# Shaping a minibinder along an amidohydrolase strand

The starting design is a 79-residue minibinder that lays its first strand alongside a strand of its target, an amidohydrolase from Mesorhizobium. All structures and outcomes here are computed predictions, with no experiment behind them.

Target sequence: MSNFVLIENGVVVQSDRTGDQPGGFTAAPEEVCPGYLFDGQIFTAPDPSPPERPMVPKSVVQARIIEAGKMPDAYAALTQNAVYFARWFAPDRPEVYCDDPDAIQLVTALGLDPNAILAPA

Starting binder: SLYKRIIKKMKKKKFKSKRNMKAVVRAIKRSKGIGLIDFLYKGTYYRFFFEKKKNYVEIYIFEYDYYYIDDYELIRVDL

Co-folded model of the target and the binder:
Amino acid sequence: MSNFVLIENGVVVQSDRTGDQPGGFTAAPEEVCPGYLFDGQIFTAPDPSPPERPMVPKSVVQARIIEAGKMPDAYAALTQNAVYFARWFAPDRPEVYCDDPDAIQLVTALGLDPNAILAPA
Amino acid sequence: SLYKRIIKKMKKKKFKSKRNMKAVVRAIKRSKGIGLIDFLYKGTYYRFFFEKKKNYVEIYIFEYDYYYIDDYELIRVDL
Repeated sequence: MSNFVLIENGVVVQSDRTGDQPGGFTAAPEEVCPGYLFDGQIFTAPDPSPPERPMVPKSVVQARIIEAGKMPDAYAALTQNAVYFARWFAPDRPEVYCDDPDAIQLVTALGLDPNAILAPA
Repeated sequence: SLYKRIIKKMKKKKFKSKRNMKAVVRAIKRSKGIGLIDFLYKGTYYRFFFEKKKNYVEIYIFEYDYYYIDDYELIRVDL
């Protein structure tokens, strides 16, 4: 899905993935989201804020669920709810909080220990 | 109007500026089916995921900082 962005004072303030380019928007790589910086040529991710709470990469969580033999059940749960799908497969969110309530519910529903699956890497 | 119907149902009061709501409505009207639009507004991130049906649009509205998804709302609005 094409990504178009609105830039104000060198900062991306909107992204639009609805298909057609809105007036005044600039075409951007798919990963670009609000908060990115633009200097006229290159989009740059902002410096990360210090995290208040520990996070774990979603790829690590997936690997742990695969090792536990539960990835088909996890995939079914993630794809049967549009909210869970939107959160998990969002291209600009590669990490999840270790204490994320939805992640804890998913892991618990799989019969797995959230403290083990969602532990920091 | 679609604008007024969305404003009436939507609970994210901080986001409800005229400019922001016009941007949401314009994106829905441009879309042929589904759309994903994101905003950075007054230090808060908002994501709108919508799907147009024959006579209404379903809109998921997420409010988050960079590391935390706090909550979402789902509204259904007649087209």

Binder residues Leu36, Asp38 and Leu40 form backbone hydrogen bonds with target Arg17, Ser15 and Val13. From the binder's second helix, Arg19 and Arg30 make salt bridges to target Glu8 and Asp16. Its later strands and loops rest against target Val83, Arg87 and Tyr97.

## The paired strand and its flanks

Q: What does A23L/I34K do, in helix 2 and strand 1?

A: Predicted affinity decreases sharply. Binder Ala23 originally grazes target Gln14, and Ile34 lies against target Met1. The variant cannot be placed reliably, so its contacts offer no explanation.

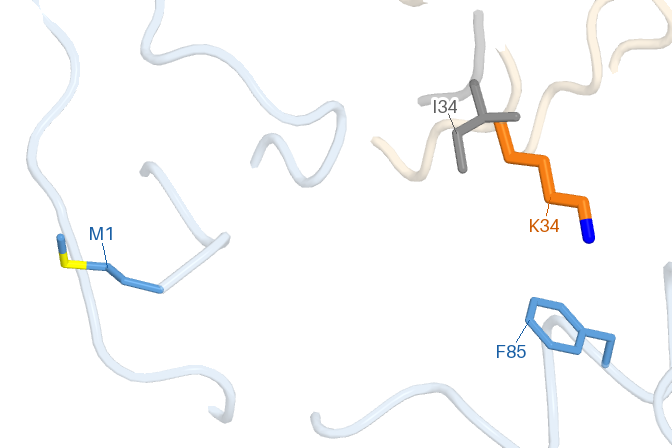
I34K near target Met1 and Phe85, with the old side chain gray, the new one orange and target residues blue. Dashes in these pictures mark polar contacts in a single prediction; some don't hold up in repeat predictions, and the text doesn't count them.

Q: How do the loop swaps S31M/Y67R fare?

A: They are predicted to strengthen binding, and this becomes the running best. Binder Met31 settles against target Thr18, which serine hardly reached. Binder Arg67 keeps the contact with target Tyr97, loses Met55 and approaches the like-charged Arg53. Methionine's reach may supply the gain, though neither swap is tested alone.

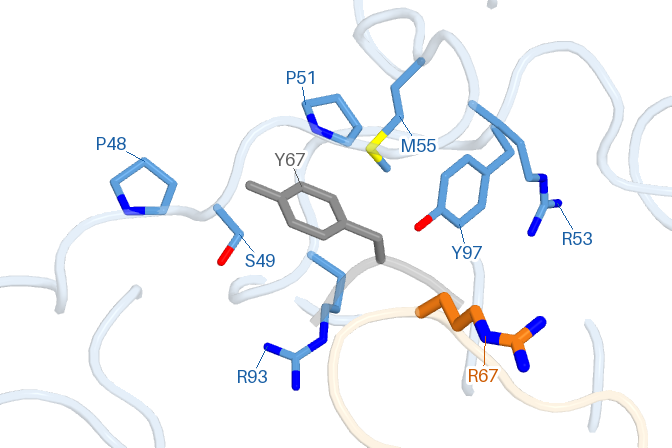
Y67R among target Arg53, Met55 and Tyr97.

Q: What about A27H/I69F, in helix 2 and a loop?

A: The model finds binding far less likely. In the running best, Ala27 fits against target Thr18, and the backbone of Ile69 hydrogen-bonds to target Arg87. Bulky rings might crowd these spots, but no dependable pose emerges to check.

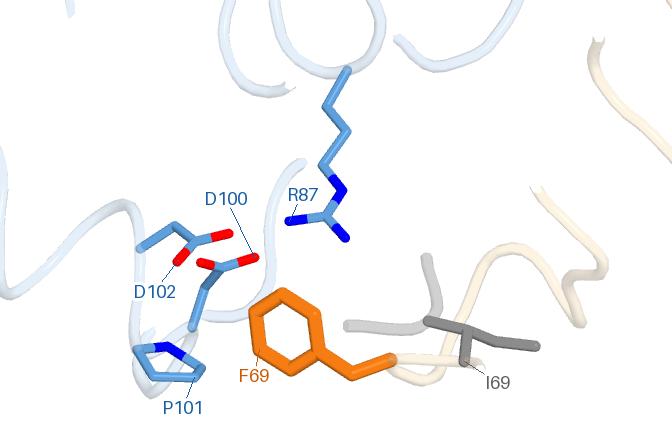
I69F overlaid on the earlier pose, near target Arg87, Pro101 and Asp102.

Q: What happens with D38Y/L40Y on strand 1?

A: This step is predicted to destabilize the complex severely. Both binder positions normally pair with the target strand, and Asp38 also forms a salt bridge with target Arg17. Two tyrosines may not fit, although their placement is too uncertain to say.

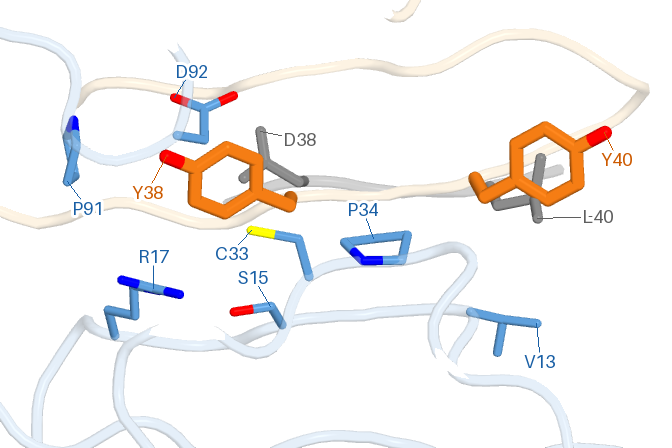
D38Y/L40Y beside target Val13, Ser15, Arg17 and Pro34.

Q: Where does L36A/Y68F lead?

A: Predicted affinity decreases. Binder Ala36 keeps its backbone bond to target Arg17 but loses leucine's packing there. In the loop, binder Phe68 adds target Trp88 to its Arg87 contact, while binder Tyr60 leaves target Ala82. The lost packing may outweigh the new.

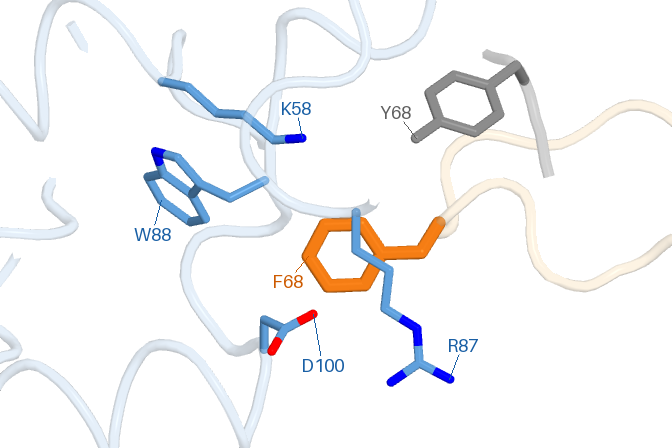
Y68F near target Arg87 and Trp88, with the old binder overlaid on the new pose.

Q: How does L40K/I69G compare?

A: It is predicted to weaken binding greatly. Binder Lys40 still pairs with target Val13, whereas Gly69 loses the backbone bond to target Arg87. A charge replacing leucine, or a floppier loop, could be responsible.

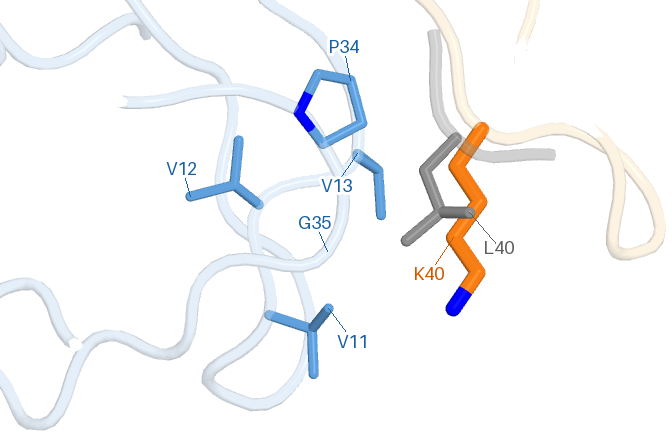
L40K beside target Val11, Val13 and Pro34.

## The wider sheet and its surroundings

Q: What comes of R47D/Y60W/I69K?

A: Predicted affinity falls steeply. None of the new residues holds a lasting contact. The binder loses the strand 2 salt bridge to target Asp92, strand 3 packing against target Ala82 and Val83, and the loop's bond to target Arg87. Aspartate at binder position 47 may repel its former acidic partner.

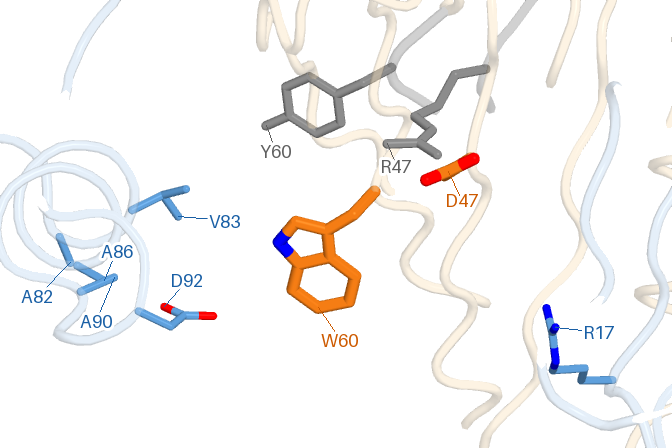
R47D/Y60W near target Ala82, Val83 and Asp92.

Q: And R19H/Y72F, in helix 2 and strand 4?

A: By the model, this variant is less likely to bind. Binder Phe72 meets target Val83 as tyrosine did, but His19 gives up the salt bridge to target Glu8. The shorter, mostly neutral histidine is the likelier cause.

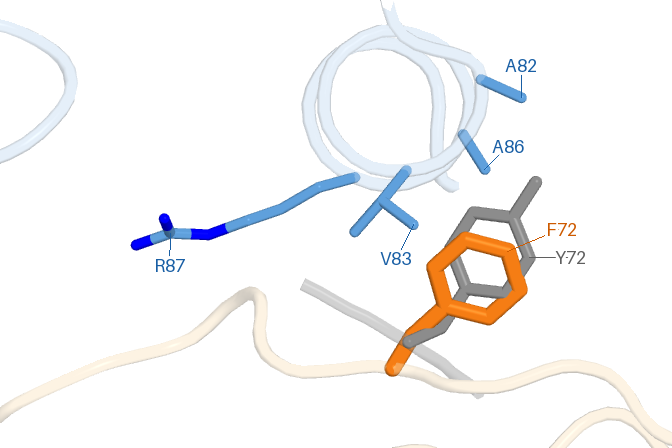
Y72F near target Val83 and Arg87, with the old binder overlaid on the new pose.

Q: What is the effect of R47E/Y64F/R67Y?

A: The swaps are predicted to destabilize the complex. The binder shifts, and its Glu47 hydrogen-bonds to target Gln62 instead of bridging to Asp92. Its loop residues 64 and 67 leave target Arg93 and Tyr97 for the vicinity of Pro91. New packing against target Ile66 and Met71 apparently fails to compensate.

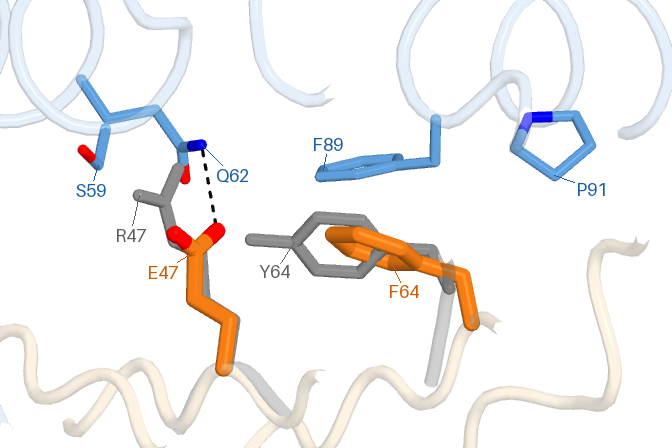
R47E/Y64F near target Gln62 and Pro91, with the old binder overlaid on the new pose.

## Around target Arg17 and Thr18

Q: How does strand 1 take L36F/F39I?

A: Predicted affinity decreases markedly. The new residues still contact target Arg17 and Gln14, but binder Asp38 loses its salt bridge to that arginine, and binder Phe50 replaces Ile37 against target Thr18. These changes do not readily explain so large a drop.

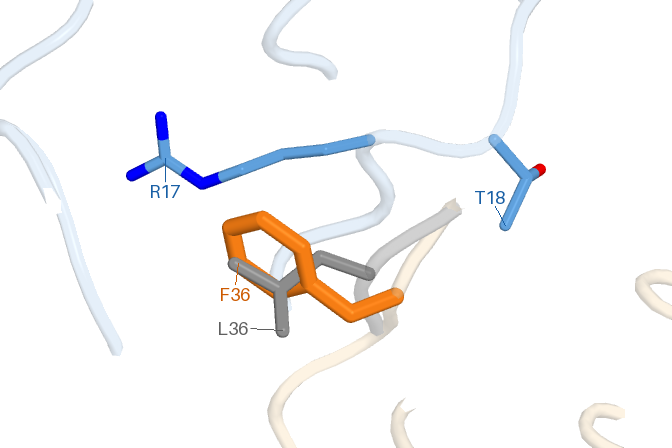
L36F beside target Arg17 and Thr18.

Q: What follows from L36Q/F62T/I69Q?

A: Predicted affinity increases, and all three swaps join the running best. Binder Gln36 retains both backbone pairing and packing with target Arg17, and its polar tip may suit that charged neighbor. On binder strand 3, Thr62 gives up contacts with target Val83, Ala86 and Arg87, while Gln69 only brushes target Arg87, Pro101 and Asp102. Binder Asp38 trades its salt bridge for a hydrogen bond to target Ser15, and Arg67 gains a backbone bond to target Arg53. No single swap can claim the credit.

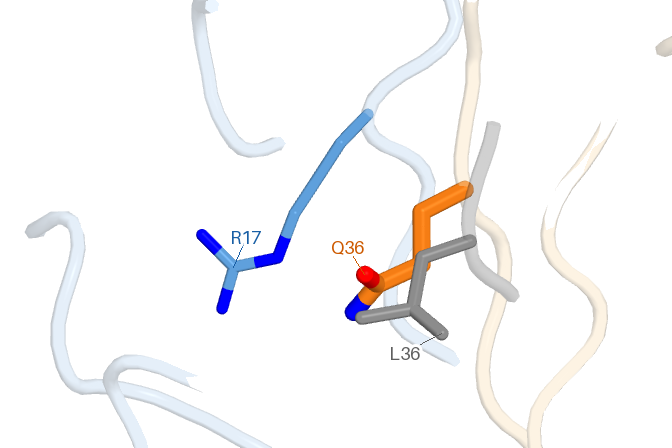
L36Q against target Arg17.

Q: What does G35R/D38E do to strand 1?

A: It is predicted to weaken binding substantially. Binder Arg35 packs against target Met1, Arg17 and Thr18, and Glu38 restores the salt bridge to target Arg17, though binder Arg67 loses one with target Glu52. The mostly added contacts leave the decline unexplained.

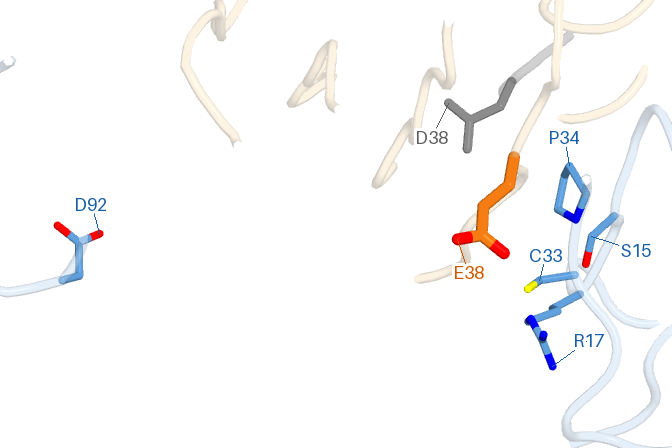
D38E among target Ser15, Arg17, Pro34 and Asp92.

Q: How about M31H/Y68G in the loops?

A: Binding becomes much less likely in the model, which finds no convincing placement. The step removes binder Met31, which rests on target Thr18, and Tyr68, which skims target Arg53. Lost packing or extra loop flexibility could matter.

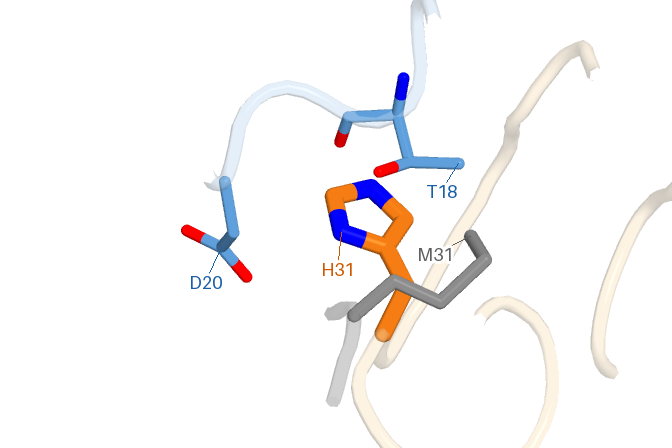
M31H near target Thr18 and Asp20.

## Helix 2 and strand 1 together

Q: What results from R19E/G35A/D38N?

A: Predicted affinity drops. In a shifted pose, binder Ala35 meets target Thr18 and Asn38 hydrogen-bonds to target Asp92. However, binder Glu19 loses the bridge to target Glu8, as expected from reversing its charge, and Arg67 releases target Glu52 and Arg53.

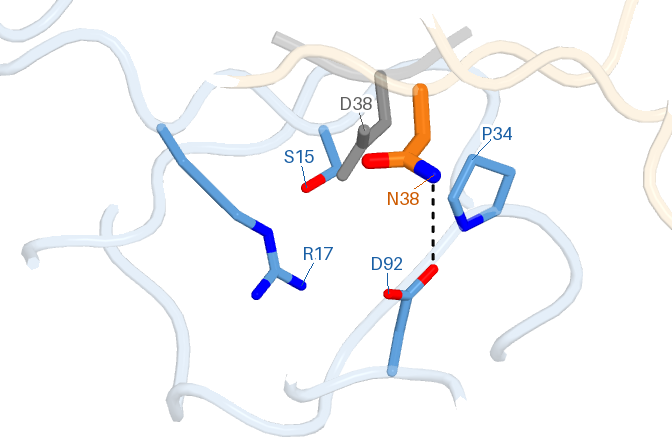
D38N among target Ser15, Arg17 and Asp92.

Q: How does R30N/I37Y turn out?

A: The pair is predicted to stabilize the complex and enters the running best. Binder Ile37 touched only target Asp16, whereas Tyr37 also spreads over target Gln14, Thr18 and Phe25 and hydrogen-bonds to Gln14. That broader fit plausibly outweighs binder Asn30 losing arginine's contacts with target Asp16 and Pro22.

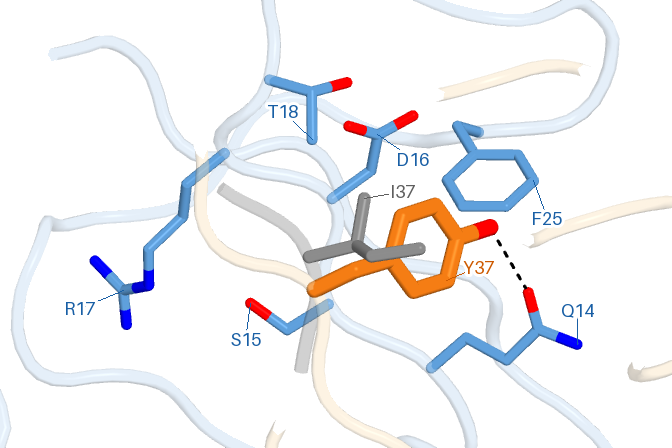
I37Y among target Gln14, Asp16, Thr18 and Phe25.

Q: What changes with R19H/D38Q?

A: There is a large decrease in predicted affinity. Binder Gln38 gains a hydrogen bond to target Asp92, but His19 loses the bridge to target Glu8. The binder shifts, and its Tyr37 no longer packs against target Gln14, Thr18 or Phe25.

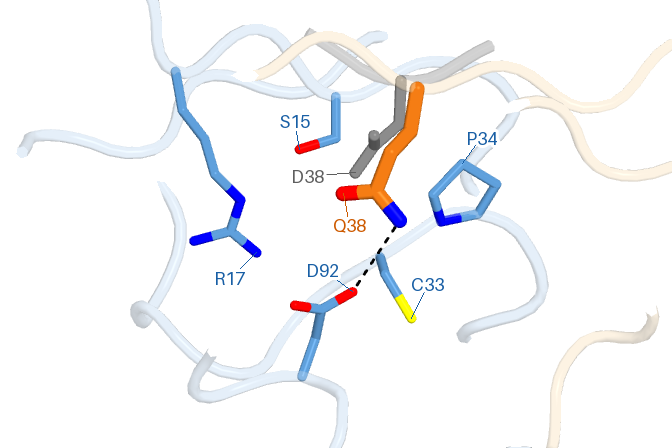
D38Q among target Ser15, Pro34 and Asp92.

## What this target wants

The best design carries R30N/S31M/L36Q/I37Y/F62T/Y67R/I69Q and is predicted to bind far more strongly than the start.

Final binder: SLYKRIIKKMKKKKFKSKRNMKAVVRAIKNMKGIGQYDFLYKGTYYRFFFEKKKNYVEIYITEYDYRYQDDYELIRVDL

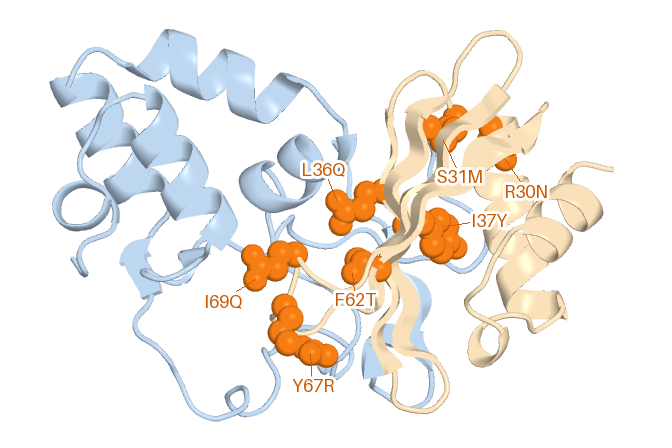
The final complex, with the target pale blue, the binder pale orange and changed side chains as orange spheres.

The predictions favor backbone pairing of binder positions 36, 38 and 40 with target Arg17, Ser15 and Val13. The preferred side chains are one long enough to pack at 36, such as glutamine, aspartate at 38 and leucine at 40. Around target Thr18, the model favors a flexible, nonpolar methionine at binder position 31 and a hydrogen-bonding aromatic ring at 37. Binder Arg19 and Arg47 supply positive partners for target Glu8 and Asp92, while binder Tyr60 and Tyr72 cover target Val83.

The predictions disfavor replacing those two arginines, Asp38 or Leu40, enlarging Gly35, or putting glycine at binder positions 68 or 69. Every step combines swaps, so each single-position preference remains an inference.